Editing a minibinder against a DUF4783 domain-containing protein

The target is a DUF4783 domain-containing protein from Salinivirgaceae.

Target sequence: MLKQIGTVLLLITAFHLHSQTALEMPKKLDLGIKKGDASIVARFFNENLEMAIEGDENIYSARQAEFVLQKFFRAHKPKSFYINHQGGKTNTSYIIGTLSTENGSFKMILLLKKSDISVKIHQLRIENE

Starting binder sequence: METEEEKKERRRKRYEYRIRKRGEMIEVIEESGDPSEDVKEFLKLLEKELKKLKKKLKEEEKQ

Computed backbone of the complex, before any changes:
Amino acid sequence: MLKQIGTVLLLITAFHLHSQTALEMPKKLDLGIKKGDASIVARFFNENLEMAIEGDENIYSARQAEFVLQKFFRAHKPKSFYINHQGGKTNTSYIIGTLSTENGSFKMILLLKKSDISVKIHQLRIENE
Amino acid sequence: METEEEKKERRRKRYEYRIRKRGEMIEVIEESGDPSEDVKEFLKLLEKELKKLKKKLKEEEKQ
Repeated sequence: MLKQIGTVLLLITAFHLHSQTALEMPKKLDLGIKKGDASIVARFFNENLEMAIEGDENIYSARQAEFVLQKFFRAHKPKSFYINHQGGKTNTSYIIGTLSTENGSFKMILLLKKSDISVKIHQLRIENE
Repeated sequence: METEEEKKERRRKRYEYRIRKRGEMIEVIEESGDPSEDVKEFLKLLEKELKKLKKKLKEEEKQ
């Protein structure tokens, strides 16, 4: 009986620490990705961000990154987006997901950071699977 | 018009930015403790990219 109480306390403590870990993906960002709407996604772009699409890597302004992402979504219309892994801290997180499109599947990787009251994309990678 | 010195400084800052961003991602992933093979493979890729970028930055600084 005493061991059961200790086990329950340990599990509660572990759950609490786990629940304080990662900055979550905003629902509007998830929707923008699933709909292939670059203008919605770009609302979350940091002023400057590193973006790599199919090996074409650069540092872009938010407006430049929107154009590049729009071009990608037009060439590869999204059908679904599934988050395979996510983790990090309360103000910074990574997300690794699978973007299924009409003509291929892509690994999509985001680095999210909280800036004041808003969540911003600081890195975006899209690679063929 | 950008001078040659200004072009070199811009390239150096771009390498430094890219190095910093990979370091930030590596730190976040390592602290998460995610054991998945996909995350480990991505971590290895980032470390490889970081090593290459640091080498390029050193080359840029030598003139």

All structures and binding effects described here are computed, not measured.

1. The first candidate changes Phe42 to Trp in the binder's second helix, where Phe rests against the target's Ile109 and Arg125. The predicted effect is negative. Trp reaches Ile96 and keeps Ile109 but leaves Arg125, and some first-helix contacts disappear, suggesting that the larger ring shifts the fit.

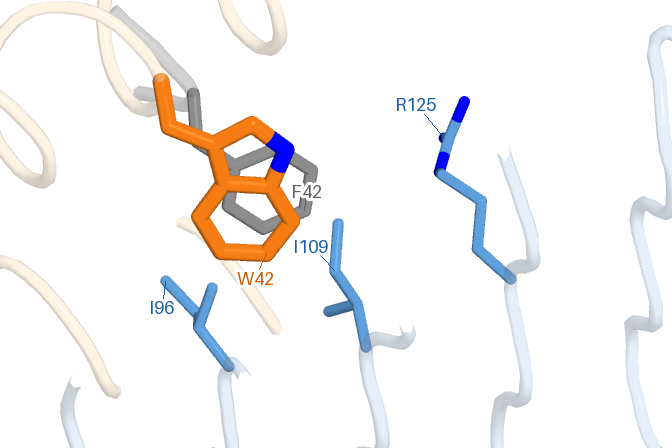
Phe42 to Trp beside Ile96, Ile109 and Arg125, with the old side chain gray, the new one orange and target residues blue. Throughout, dashed lines are the polar contacts of just the one model drawn; a bond that most other predictions lack is treated as absent in the text.

2. Ile29 to Gly removes a first-helix side chain that leans on the target's Tyr94. This candidate is a far poorer predicted binder. No reliable binding arrangement emerges, probably because Gly offers the aromatic ring no nonpolar partner and also loosens the helix.

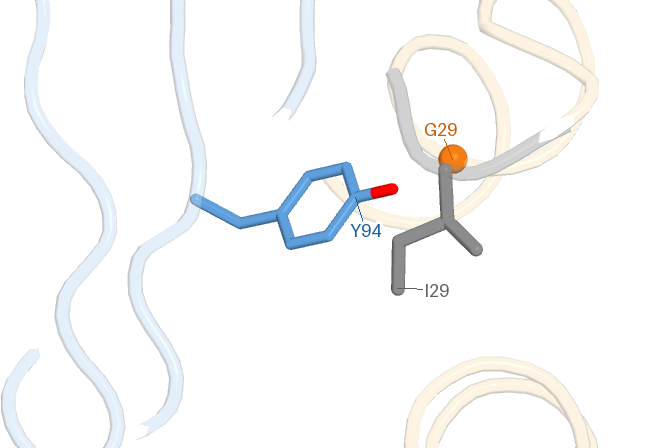
Ile29 to Gly near the target's Tyr94.

3. Asp34 to Tyr replaces a loop residue hydrogen-bonded to the target's Tyr94, while Phe42 to Met replaces the ring against Ile109 and Arg125. The pair is expected to hurt badly. Tyr34 finds no lasting partner, Met42 trades Arg125 for Ile96, and the binder's Ser32 also loses its bond to Tyr94. Either edit could be responsible.

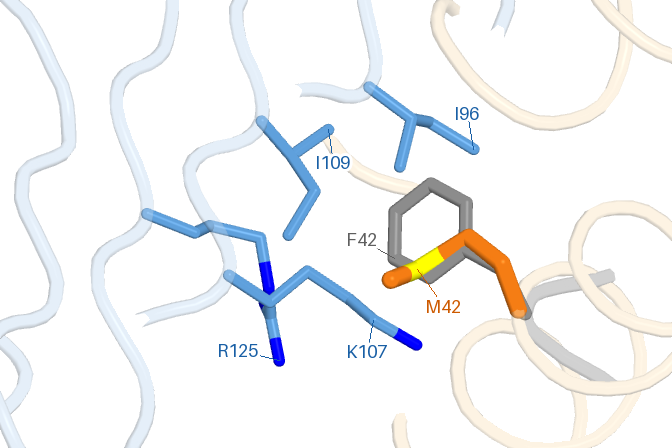
Phe42 to Met with the target's Ile96, Ile109 and Arg125.

4. Two first-helix edits come together: Arg22 to Gly, where Arg forms salt bridges with the target's Glu50 and Glu57, and Glu31 to Gln, where Glu pairs with Lys89. The candidate scores below the parent sequence. Gly22 has no stable contact, and Gln31 touches Lys89 without a charge, so lost electrostatic attraction is a plausible cause.

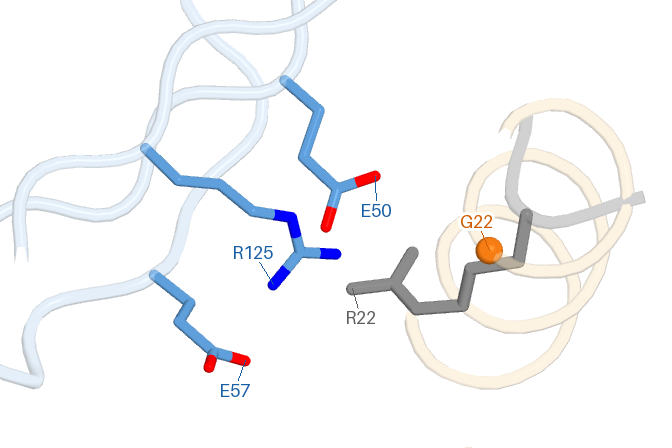
Arg22 to Gly near the target's Glu50, Glu57 and Arg125.

5. Tyr17 to Ile alters a first-helix contact with the target's Ile59, and Val28 to Ile enlarges a side chain lying across Thr92, Ser93 and Tyr94. Predicted binding is much poorer, and the complex cannot be modelled with confidence. Losing the ring or crowding the strand might explain this.

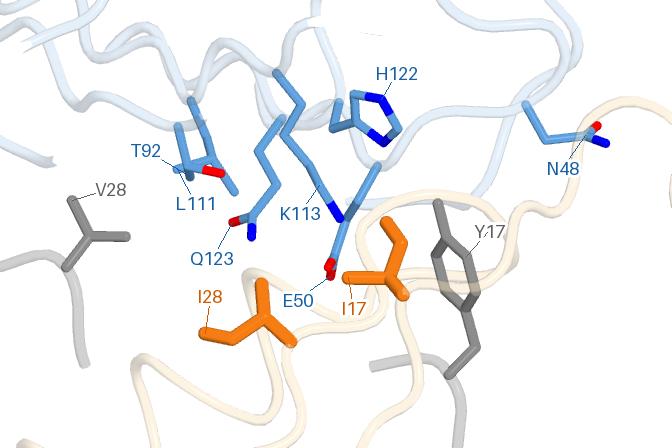
Tyr17 to Ile and Val28 to Ile, overlaid on the parent's pose, near the target's Asn48, Thr92, Leu111 and His122.

6. This candidate combines Met25 to Leu, Glu31 to Lys and Glu49 to Trp. Met25 sits against the target's Leu111 and Gln123, while the glutamates pair with Lys89 and Arg125, respectively. The edits are expected to reduce affinity sharply, and placement becomes uncertain. Removing both acids and aiming a positive charge at Lys89 may contribute.

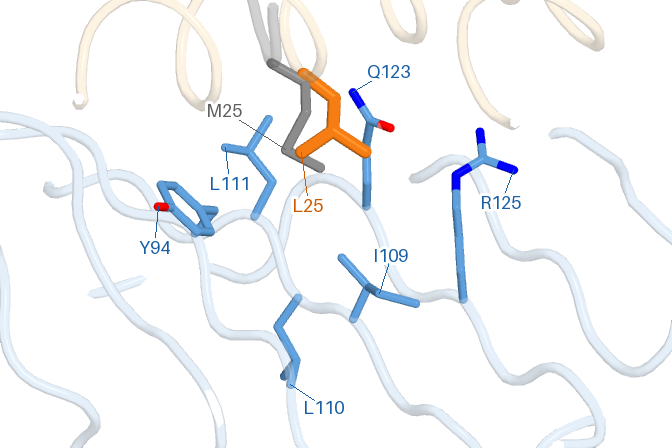
Met25 to Leu among the target's Ile109, Leu111 and Gln123.

7. Ile29 to Glu puts an acid where Ile meets the target's Tyr94. The predicted effect is strongly negative, with no dependable docking. Glu suits helices much better than Gly does, so the two results together point to a need for nonpolar contact here.

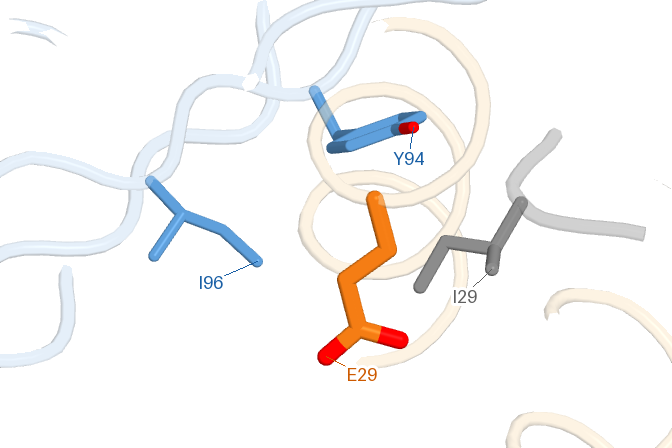
Ile29 to Glu, overlaid on the parent's pose, beside the target's Tyr94 and Ile96.

8. Val28 to Arg lengthens the side chain over the target's Thr92, Ser93 and Tyr94, and Asp34 to Gly removes a hydrogen-bond partner of Tyr94. The candidate scores far below the parent sequence, and its position on the target is unresolved. Arg may not fit against the strand, though a more flexible loop could also matter.

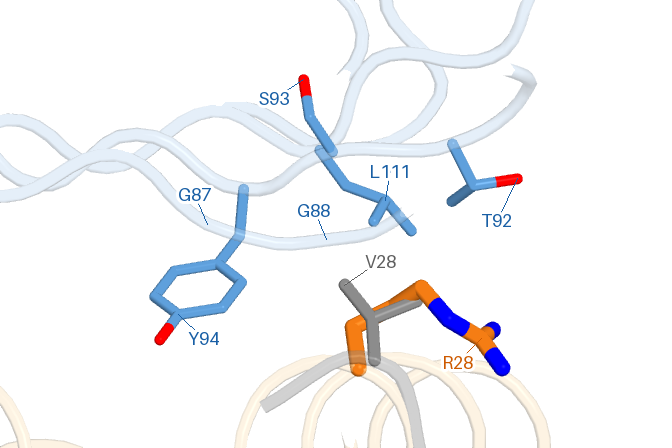
Val28 to Arg near the target's Thr92, Ser93 and Tyr94.

9. Arg22 to Ala, on its own, removes the charge that pairs with the target's Glu50 and Glu57 but lies near its Arg125. This is expected to hurt. Ala makes no persistent contact and, unlike Gly, favors a helix, so the salt bridges appear to outweigh any repulsion from Arg125.

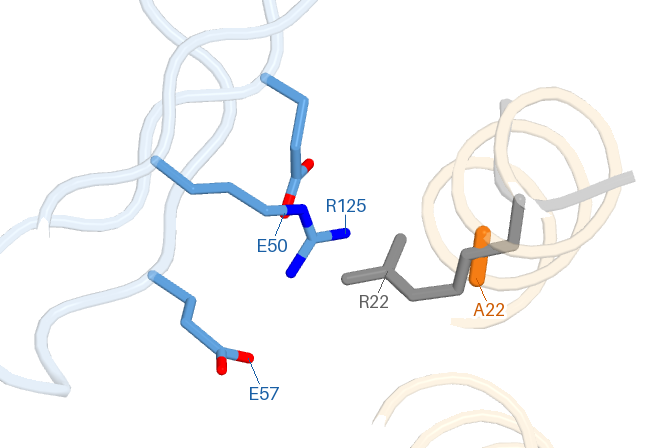
Arg22 to Ala facing the target's Glu50, Glu57 and Arg125.

10. Arg18 to Lys changes a first-helix residue that forms salt bridges with the target's Glu50 and Glu57 and touches Ile59. The result is a better predicted binder and becomes the parent sequence. Lys retains Glu57 and Ile59 but drops Glu50, so the contacts do not explain the gain.

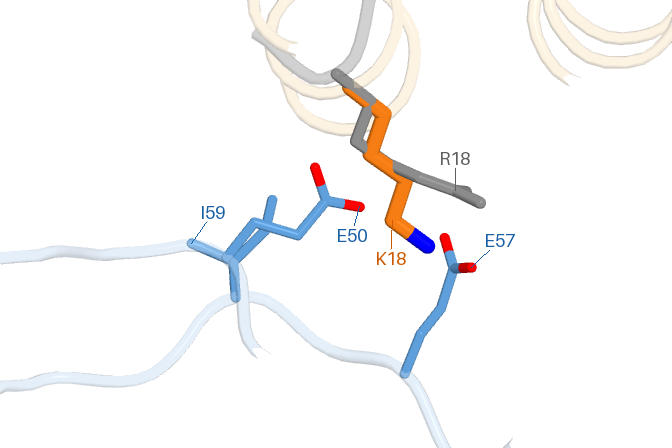
Arg18 to Lys with the target's Glu50, Glu57 and Ile59.

11. Glu24 to Asp shortens the first-helix partner of the target's Lys113. With it come Asp34 to Asn, at the hydrogen bond to Tyr94, and Phe42 to Glu, against Ile109 and Arg125. Expected affinity falls steeply. The Lys113 and Tyr94 links vanish, and Glu42 leaves its old partners for Ile96 and a salt bridge with Lys107. A charge may be a poor substitute for the ring on this partly nonpolar patch.

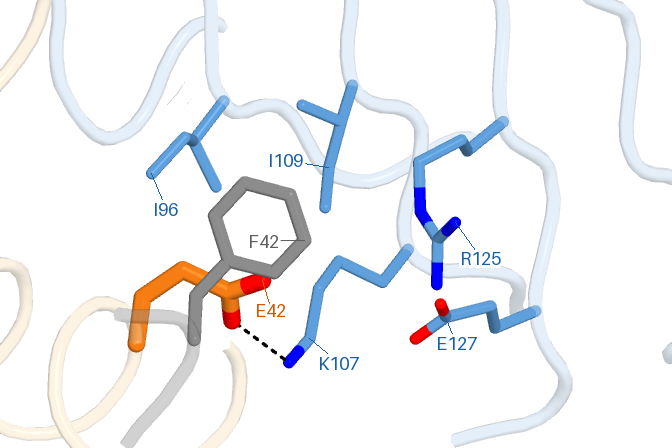
Phe42 to Glu near the target's Ile96, Lys107, Ile109 and Arg125.

12. Ile29 to Val and Asp34 to Asn change residues touching the target's Tyr94, while Glu31 to Gln neutralizes the partner of Lys89. Together they give a poorer predicted binder. Val29 and Gln31 keep their neighbors, but the salt bridge goes, and the binder's Asn34 and Val28 both lose Tyr94. Thinner coverage of that ring may be the cost.

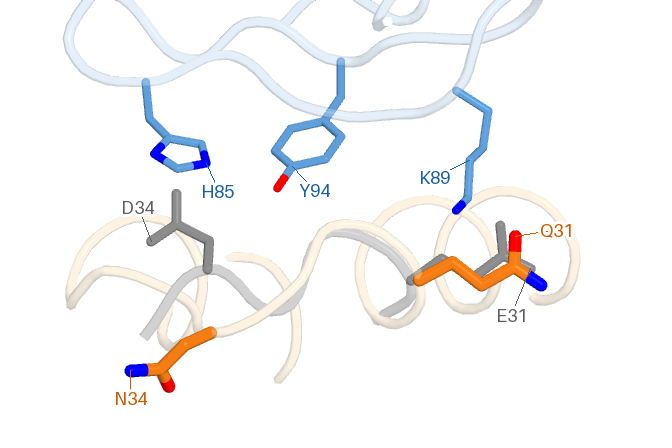
Glu31 to Gln and Asp34 to Asn near the target's His85, Lys89 and Tyr94.

13. Glu24 to Asp, opposite the target's Lys113, is paired with Asp38 to Gln, a second-helix position hydrogen-bonded to His85. The predicted effect is negative. Both interactions survive and Gln38 adds Ile96, although the binder's Ser32 slips off Gly87. The contacts offer no clear reason.

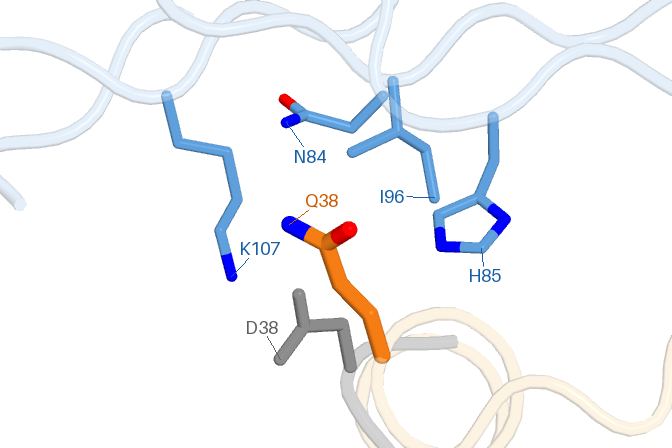
Asp38 to Gln beside the target's His85 and Ile96.

14. Lys21 to Ile replaces a first-helix residue that hydrogen-bonds to the backbone of the target's Gln123 and lies close to its positive Lys113. Asp34 to Asn again alters the link to Tyr94. The pair is expected to enhance affinity, and both edits enter the parent sequence. Ile21 nestles against Leu111 and Gln123, while Asn34 has no regular partner. Trading repulsion for nonpolar contact probably helps, though neither edit is tested alone.

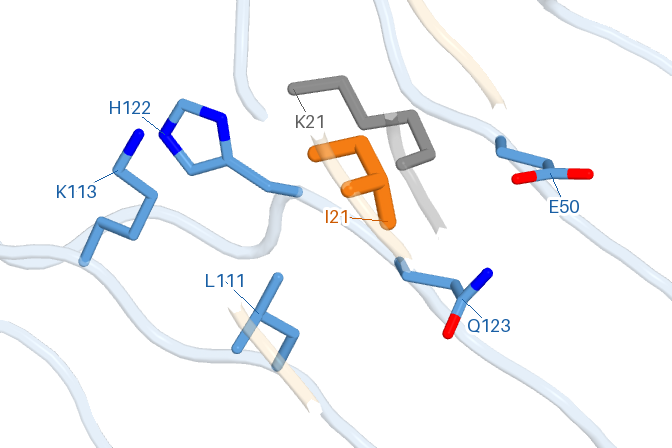
Lys21 to Ile among the target's Leu111, Lys113, His122 and Gln123.

15. This candidate makes the edits Arg14 to Tyr, Tyr17 to Phe and Glu31 to Ala. Arg14 and Tyr17 both touch the target's Ile59, the former also hydrogen-bonding to Asn58 and the latter to the backbone at Asn48 and His122. Glu31 pairs with Lys89. The candidate scores above the parent sequence and replaces it. Those polar links go, but Tyr14 rests on Ile59, Phe17 covers Asn48, Leu49 and Ile59, and Ala31 still touches Lys89. Aromatic packing may drive the gain, but the edits cannot be credited separately.

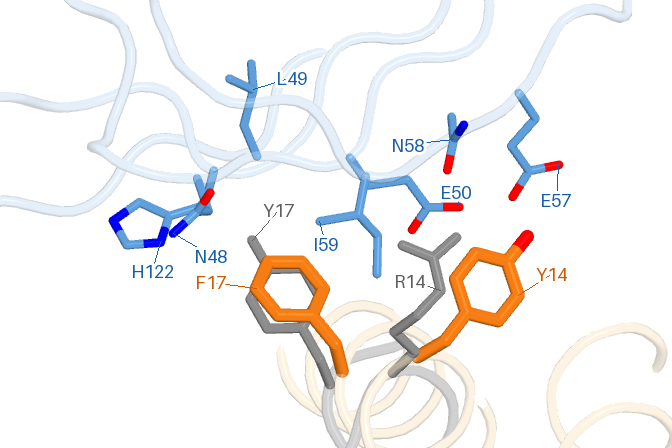
Arg14 to Tyr and Tyr17 to Phe near the target's Asn48, Leu49, Asn58 and Ile59.

16. Lys13 to Ala and Lys44 to Ala trim one residue in each helix, neither in regular contact with the target. Predicted binding is essentially unchanged, and the parent sequence stays. The alanines make no lasting contact either, as expected for positions outside the interface.

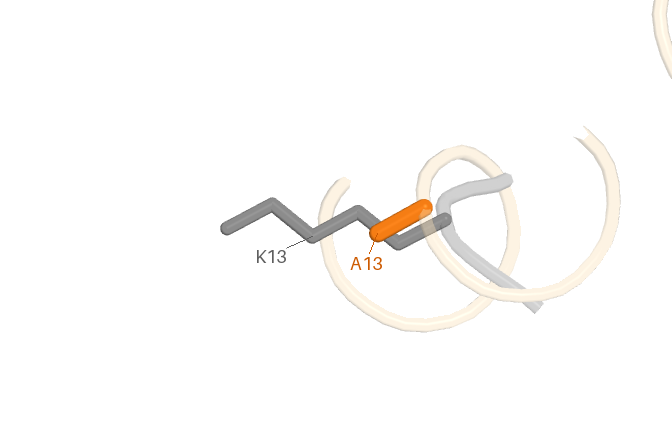
Lys13 to Ala, with no target residue close enough to draw.

17. Phe17 to Lys replaces the ring over the target's Asn48, Leu49 and Ile59. Val28 to Thr adds a hydroxyl by Gly88, Thr92 and Tyr94, and Leu45 to Met changes a second-helix residue that grazes Arg125. The combination is expected to reduce affinity. Lys17 keeps only Ile59, Thr28 stays along the strand, Met45 remains peripheral, and the binder's Ile21 loses Leu111 and His122. Weaker nonpolar packing is a likely cause.

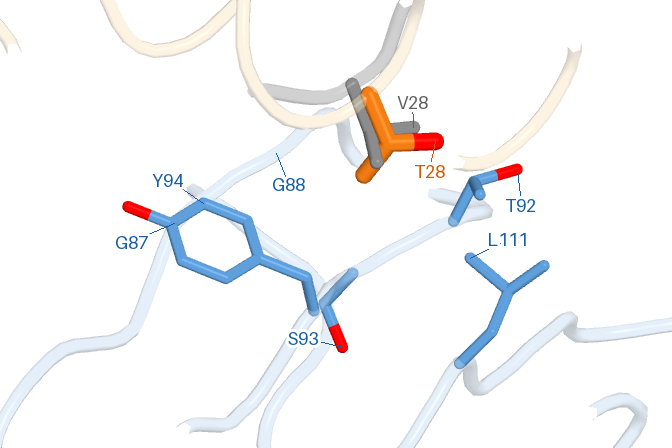
Val28 to Thr near the target's Gly88, Thr92, Tyr94 and Leu111.

The best design is candidate 15, which carries Arg14 to Tyr, Tyr17 to Phe, Arg18 to Lys, Lys21 to Ile, Glu31 to Ala and Asp34 to Asn. It is a far better predicted binder than the starting design, with a confidently modelled interface.

Final binder sequence: METEEEKKERRRKYYEFKIRIRGEMIEVIEASGNPSEDVKEFLKLLEKELKKLKKKLKEEEKQ

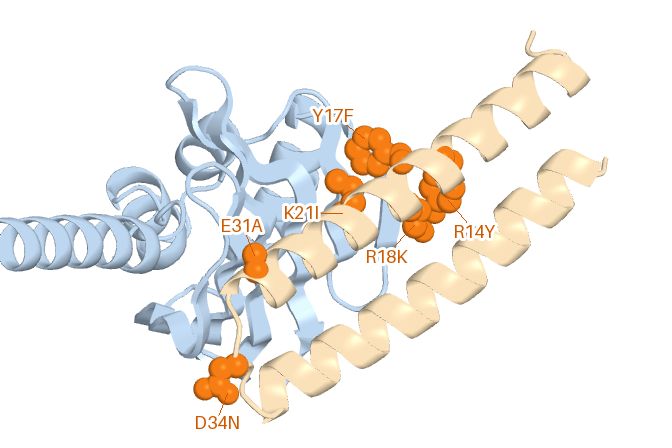
The final complex, with the target pale blue, the binder pale orange and side chains that differ from the start as orange spheres.

The predictions favor a first helix that lays nonpolar side chains across the target's strands: aromatic residues at binder positions 14 and 17 over Ile59, Ile21 and Met25 against Leu111, and Val28 and Ile29 against Tyr94. On the second helix, Phe42 is preferred against the target's Ile109 and Arg125. Support is most direct for Ile29 and Phe42, which are edited alone.

Complementary charges accompany this packing. The binder's Lys18 and Arg22 face the target's Glu50 and Glu57, while its Glu24, Glu27 and Glu49 pair with Lys113, Lys89 and Arg125, respectively. The acids at binder positions 31 and 34 appear dispensable. The predictions argue against Gly or Glu at 29, stripping the side chain from 22 and enlarging the ring at 42. More tentatively, they disfavor a positive charge at 21, losing the ring at 17, shortening Glu24 and making position 28 larger or more polar.